User: The target is subunit F of an archaeal A-type ATP synthase: MEIAVIGSQDFIVGFRLAGIRKVHETTSETIQDRIIQILESEDIGILVINMKEMERLPSALRERLEESSSPVVIPVGTEEGDMRDKVRRAIGVDLYKGA

The starting design is a nanobody: EVQLVESGGGLVQPGRSLTLSCAASGFIISDGFTGWYRQAPGKQRELVAAIVEDGINYADSVKGRFTISRDNAKNSIYLQMNSLRPEDTALYYCAAFDLRTLKRYWGQGTQVTVSS

How does it sit on the target?

Expert: It covers a largely helical patch. The structures and effects described here come from a prediction model, with no binding measurements behind them. Numbering is sequential along each chain, not an antibody scheme.

In the middle, the binder's Phe33 rests against target Gln32 and Ile36, and its Phe97 against target Ile36, Leu39 and Glu40. From CDR3, Arg104 forms salt bridges with target Asp33 and Glu40, while Leu99 and Leu102 meet target Arg64. From CDR2, Val52 touches target Pro58, Glu53 hydrogen-bonds to target Ser59 and Ala60, and Asn57 to target Gln32. The framework's Tyr37 and Leu47 cover target Asp33, and its Lys63 pairs with target Glu29, which also lies near the binder's like-charged Asp60.

User: What does the mutation Leu99→Phe in CDR3 do?

Expert: It is computed to be unfavorable. The backbone of Leu99 hydrogen-bonds to target Arg64, and with phenylalanine the binder has no reliable placement. A bigger ring might disturb the loop that presents that backbone. The starting design remains the current lead.

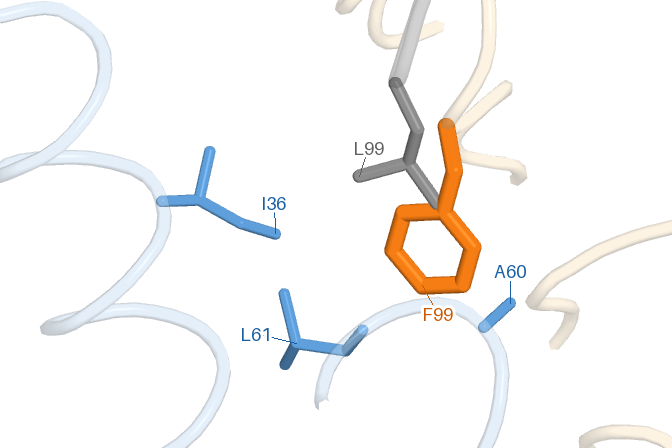
Leu99→Phe near target Ile36, Ala60 and Leu61, with the old side chain gray, the new one orange and target residues blue. Here and below, any dashes link polar atoms that lie close in one sampled model; the text follows the consensus of the predictions, so the two can differ.

User: And Phe97→Asn, in the same loop?

Expert: Predicted binding is weaker. The ring lies against target Ile36, Leu39 and Glu40, and a small polar amide probably cannot cover that largely nonpolar surface. The variant's own contacts are uncertain.

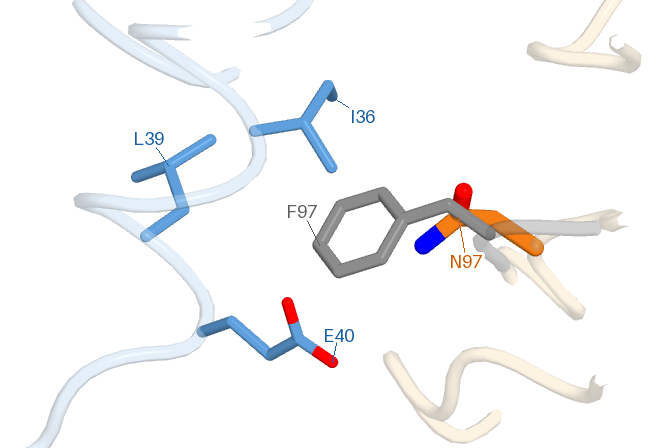
Phe97→Asn overlaid on the earlier pose, with target Ile36, Leu39 and Glu40.

User: What about Arg104→Leu, also in CDR3?

Expert: The predicted effect is negative. Leucine has no charge to pair with target Asp33 and Glu40 as arginine does, which may be why no clear binding arrangement emerges.

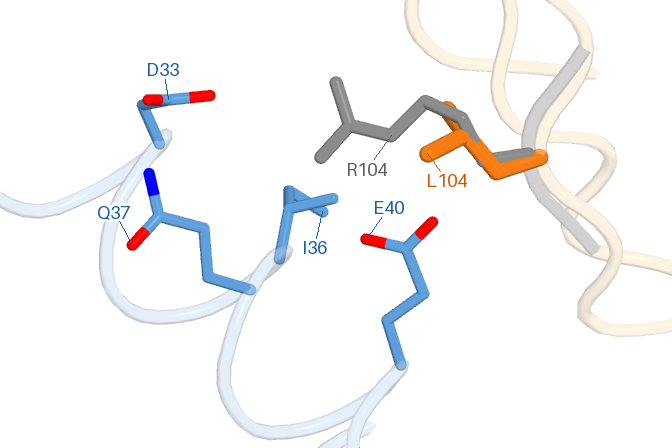
Arg104→Leu overlaid on the earlier pose, with target Asp33, Ile36, Gln37 and Glu40.

User: How does Leu99→Gln fare?

Expert: It is predicted to be harmful, and the complex becomes poorly defined. Glutamine could in principle make the same backbone hydrogen bond to target Arg64, so the result suggests that leucine's side chain matters too.

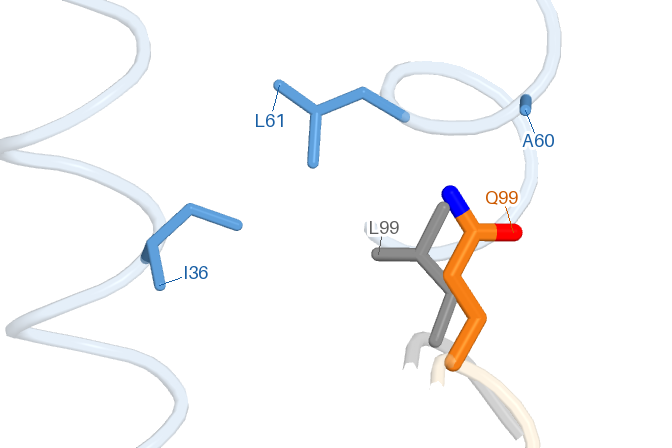
Leu99→Gln overlaid on the earlier pose, with target Ile36, Ala60 and Leu61.

User: What happens with Arg104→Ile?

Expert: This step is computed to be unfavorable. As with leucine, a hydrocarbon replaces the partner of target Asp33 and Glu40, and the binder's position is left in doubt. Branching the side chain differently apparently does nothing to replace the salt bridges.

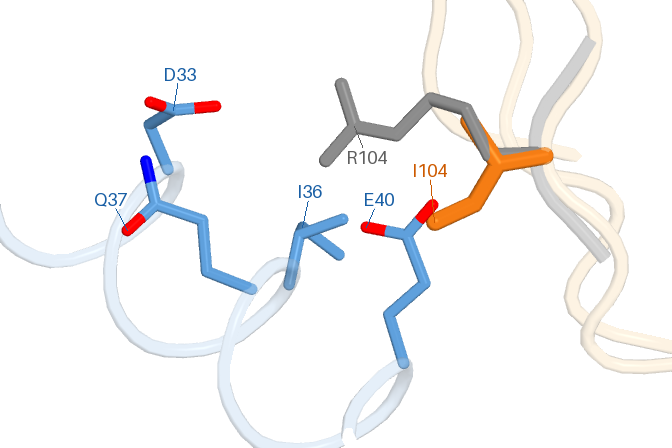
Arg104→Ile overlaid on the earlier pose, with target Asp33, Ile36, Gln37 and Glu40.

User: And Asn57→Tyr, in CDR2?

Expert: Predicted binding is weaker. Asparagine hydrogen-bonds to target Gln32, whereas tyrosine's contacts cannot be assigned. Its hydroxyl sits much farther from the backbone and may overshoot that partner.

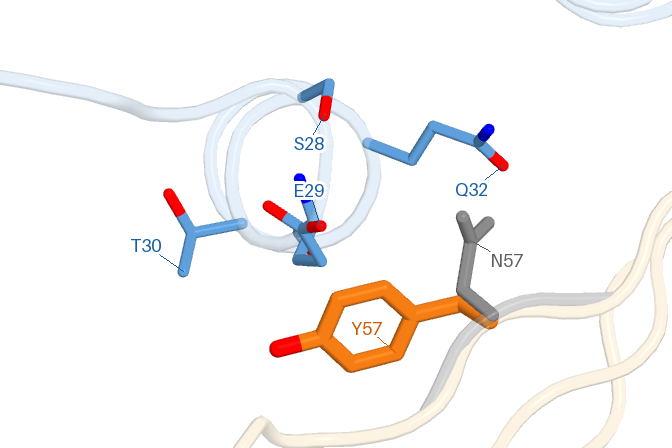
Asn57→Tyr overlaid on the earlier pose, with target Ser28, Glu29, Thr30 and Gln32.

User: What does Phe33→Asn do in CDR1?

Expert: The mutation is predicted to be harmful. It removes the ring that rests on target Gln32 and Ile36, and no dependable pose remains. Asparagine is probably too small and polar to fill that space.

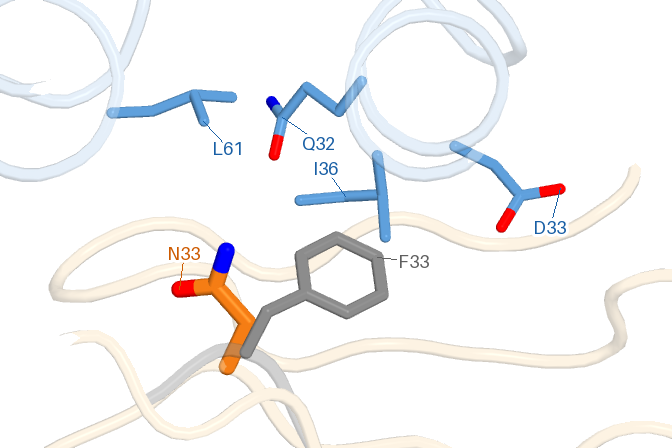
Phe33→Asn overlaid on the earlier pose, with target Gln32, Asp33, Ile36 and Leu61.

User: How about Asn57→Leu?

Expert: Its predicted effect is negative, with the interface unresolved. Leucine is close to asparagine in size, but its side chain cannot hydrogen-bond to target Gln32, which suggests that polarity matters here.

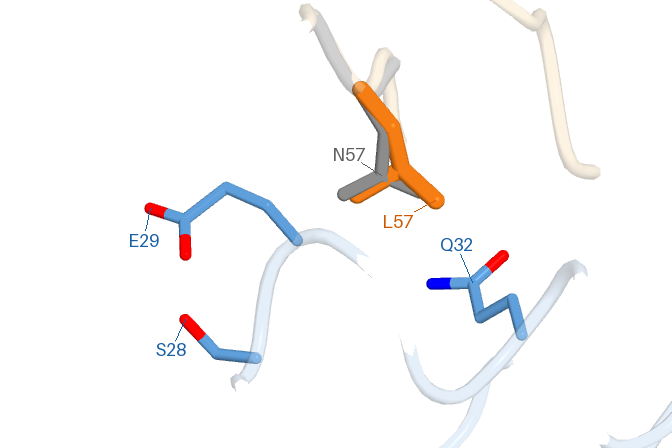
Asn57→Leu overlaid on the earlier pose, with target Ser28, Glu29 and Gln32.

User: And Phe33→Ala?

Expert: That is computed to be unfavorable. A methyl group would likely leave a gap where the ring meets target Gln32 and Ile36, though the variant's placement is too uncertain to show this.

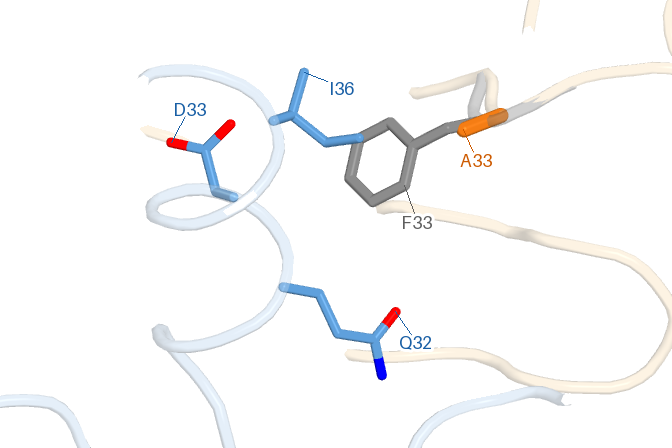
Phe33→Ala overlaid on the earlier pose, with target Gln32, Asp33 and Ile36.

User: What comes of Leu99→His?

Expert: Predicted binding is weaker, and the binder finds no settled position. Phenylalanine, glutamine and histidine all fall short of leucine, hinting that its aliphatic shape suits the site. The backbone bond to target Arg64 does not by itself explain that preference.

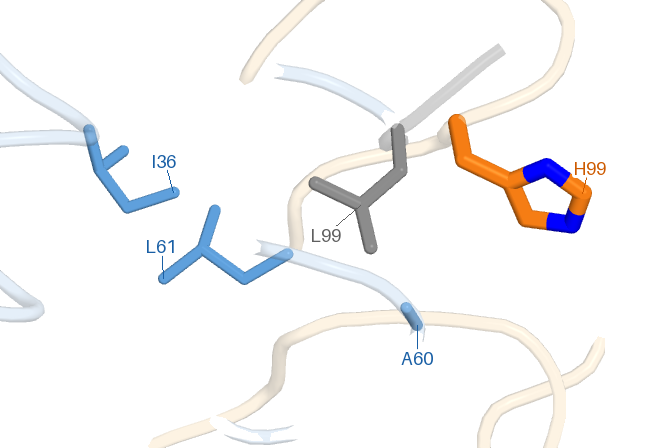
Leu99→His overlaid on the earlier pose, with target Ile36, Ala60 and Leu61.

User: What about Arg104→Lys?

Expert: It is predicted to be harmful. Lysine keeps the positive charge, yet gives no trustworthy pose. Arginine's longer reach and broad guanidinium group may be needed to span target Asp33 and Glu40.

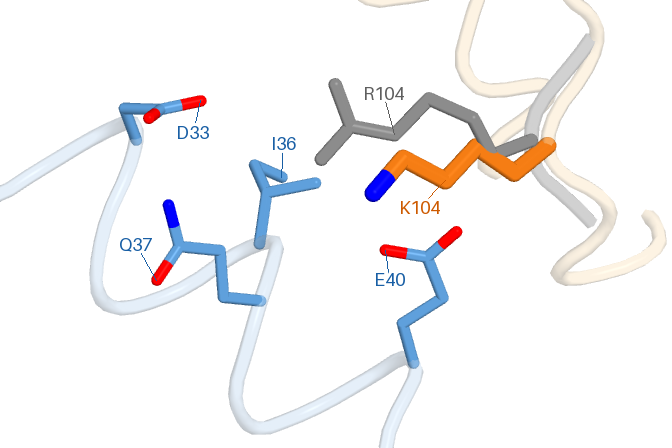
Arg104→Lys overlaid on the earlier pose, with target Asp33, Ile36, Gln37 and Glu40.

User: How does Asn57→Lys turn out?

Expert: The predicted effect is negative. Lysine can donate hydrogen bonds, but its long, flexible chain may be a poor substitute for the short amide that meets target Gln32. Where it would sit is unclear.

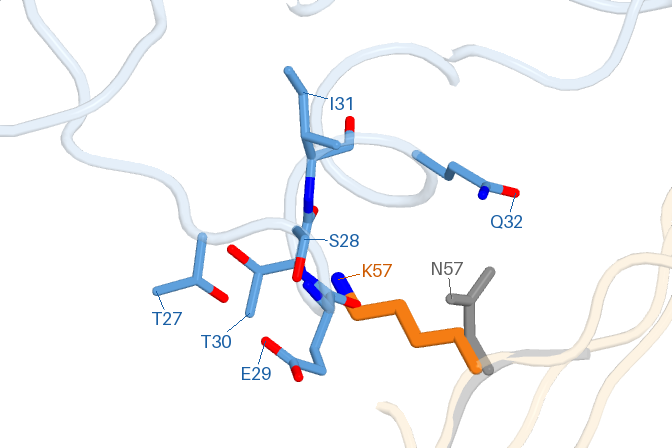
Asn57→Lys overlaid on the earlier pose, with target residues Thr27 through Gln32.

User: And Phe97→Tyr?

Expert: This mutation is computed to be unfavorable, and the docking becomes uncertain. The ring is retained, so the likely problem is fitting a polar hydroxyl where phenylalanine meets target Ile36, Leu39 and Glu40. The starting design is still the current lead.

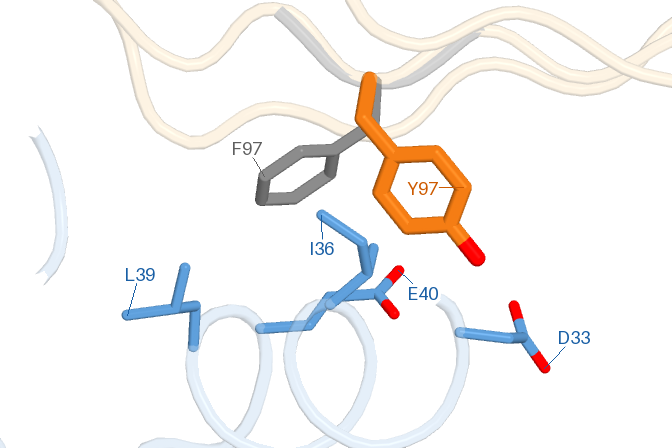
Phe97→Tyr overlaid on the earlier pose, with target Asp33, Ile36, Leu39 and Glu40.

User: And Phe33→Tyr?

Expert: Predicted binding is much stronger, and this variant becomes the current lead. Tyrosine rests on target Gln32 and Ile36 as phenylalanine does, while the binder's Asn57 gains contact with target Glu29. These contacts do not fully explain so large a gain. The hydroxyl may suit the polar surroundings near target Asp33 while the ring preserves the packing.

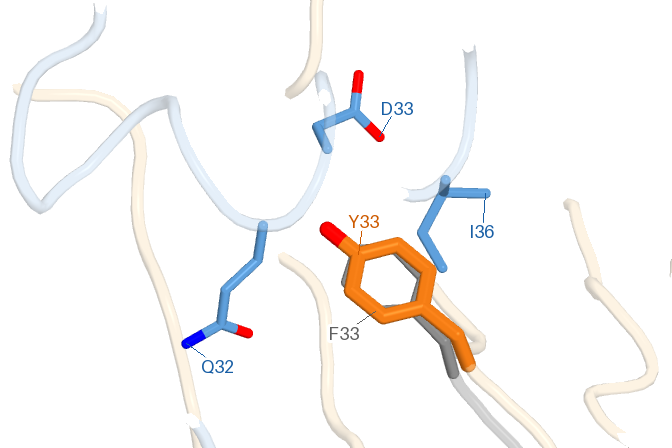
Phe33→Tyr with target Gln32, Asp33 and Ile36.

User: What does Val52→Leu in CDR2 do on that background?

Expert: It is predicted to be helpful, and joins Tyr33 in the current lead. Valine touches target Pro58, while the longer leucine also reaches target Leu61, plausibly burying more nonpolar surface. Elsewhere, the binder's Tyr33 loses contact with target Gln32, and its Asp60 is no longer close to target Glu29, which may ease repulsion.

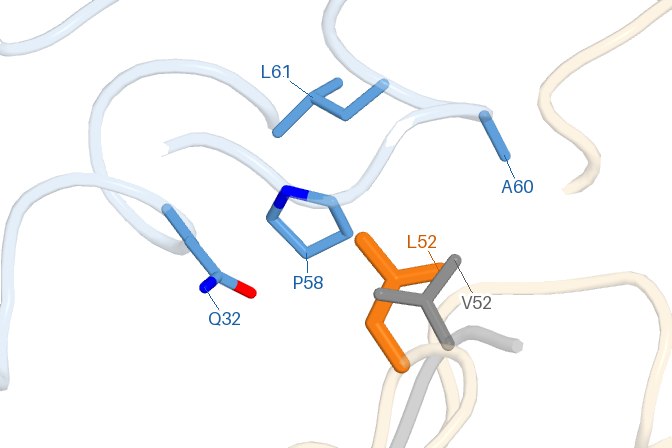
Val52→Leu with target Gln32, Pro58, Ala60 and Leu61.

User: How does Arg104→Lys fare in this design?

Expert: Predicted binding is weaker, so arginine stays. In the current lead, Arg104 both lies against target Glu40 and forms a salt bridge with it. Lysine keeps the contact but loses the bridge, again suggesting that geometry matters as well as charge.

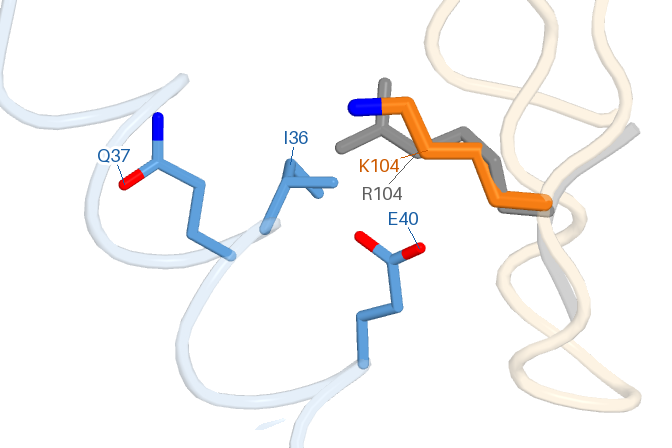
Arg104→Lys with target Ile36, Gln37 and Glu40.

User: What about Gly55→Ser, in CDR2?

Expert: This step is computed to be favorable and is carried forward. Glycine has no consistent contact with the target, whereas serine hydrogen-bonds to target Gln32. The binder's Asn57 also gains hydrogen bonds to target Glu29 and the backbone of target Ser28, so serine may help seat the loop against this polar edge.

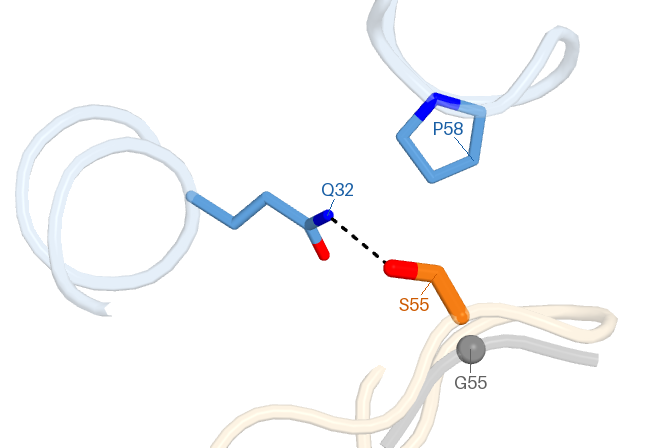
Gly55→Ser with target Gln32 and Pro58.

User: Which design ranks best overall?

Expert: The one combining Phe33→Tyr, Val52→Leu and Gly55→Ser: EVQLVESGGGLVQPGRSLTLSCAASGFIISDGYTGWYRQAPGKQRELVAAILEDSINYADSVKGRFTISRDNAKNSIYLQMNSLRPEDTALYYCAAFDLRTLKRYWGQGTQVTVSS

Its predicted binding is much stronger than that of the start, and its interface is modelled with confidence. Here the binder's Tyr33 hydrogen-bonds to target Asp33, and its Leu99 rests against target Ala60 and Leu61, consistent with the preferences at both positions.

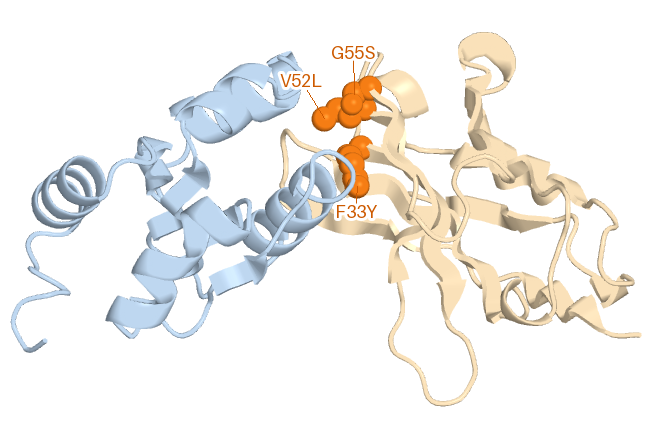
The whole final complex, with the target pale blue, the binder pale orange and the side chains that differ from the start as orange spheres.

User: What does this target want from a binder?

Expert: The predictions favor aromatic rings over target Ile36: tyrosine at binder position 33, where it can also bond to target Asp33, and phenylalanine at binder position 97. They favor leucines at binder positions 52 and 99, around target Leu61. At the polar edges, they favor the binder's short Ser55 and Asn57 for hydrogen bonds to target Gln32, and its Arg104 for a salt bridge to target Glu40.

On the binder, they argue against small side chains at 33, asparagine or tyrosine at 97, rings or an amide at 99, and long or nonpolar side chains at 57. At 104, they disfavor hydrocarbons and even lysine, despite its matching arginine's charge.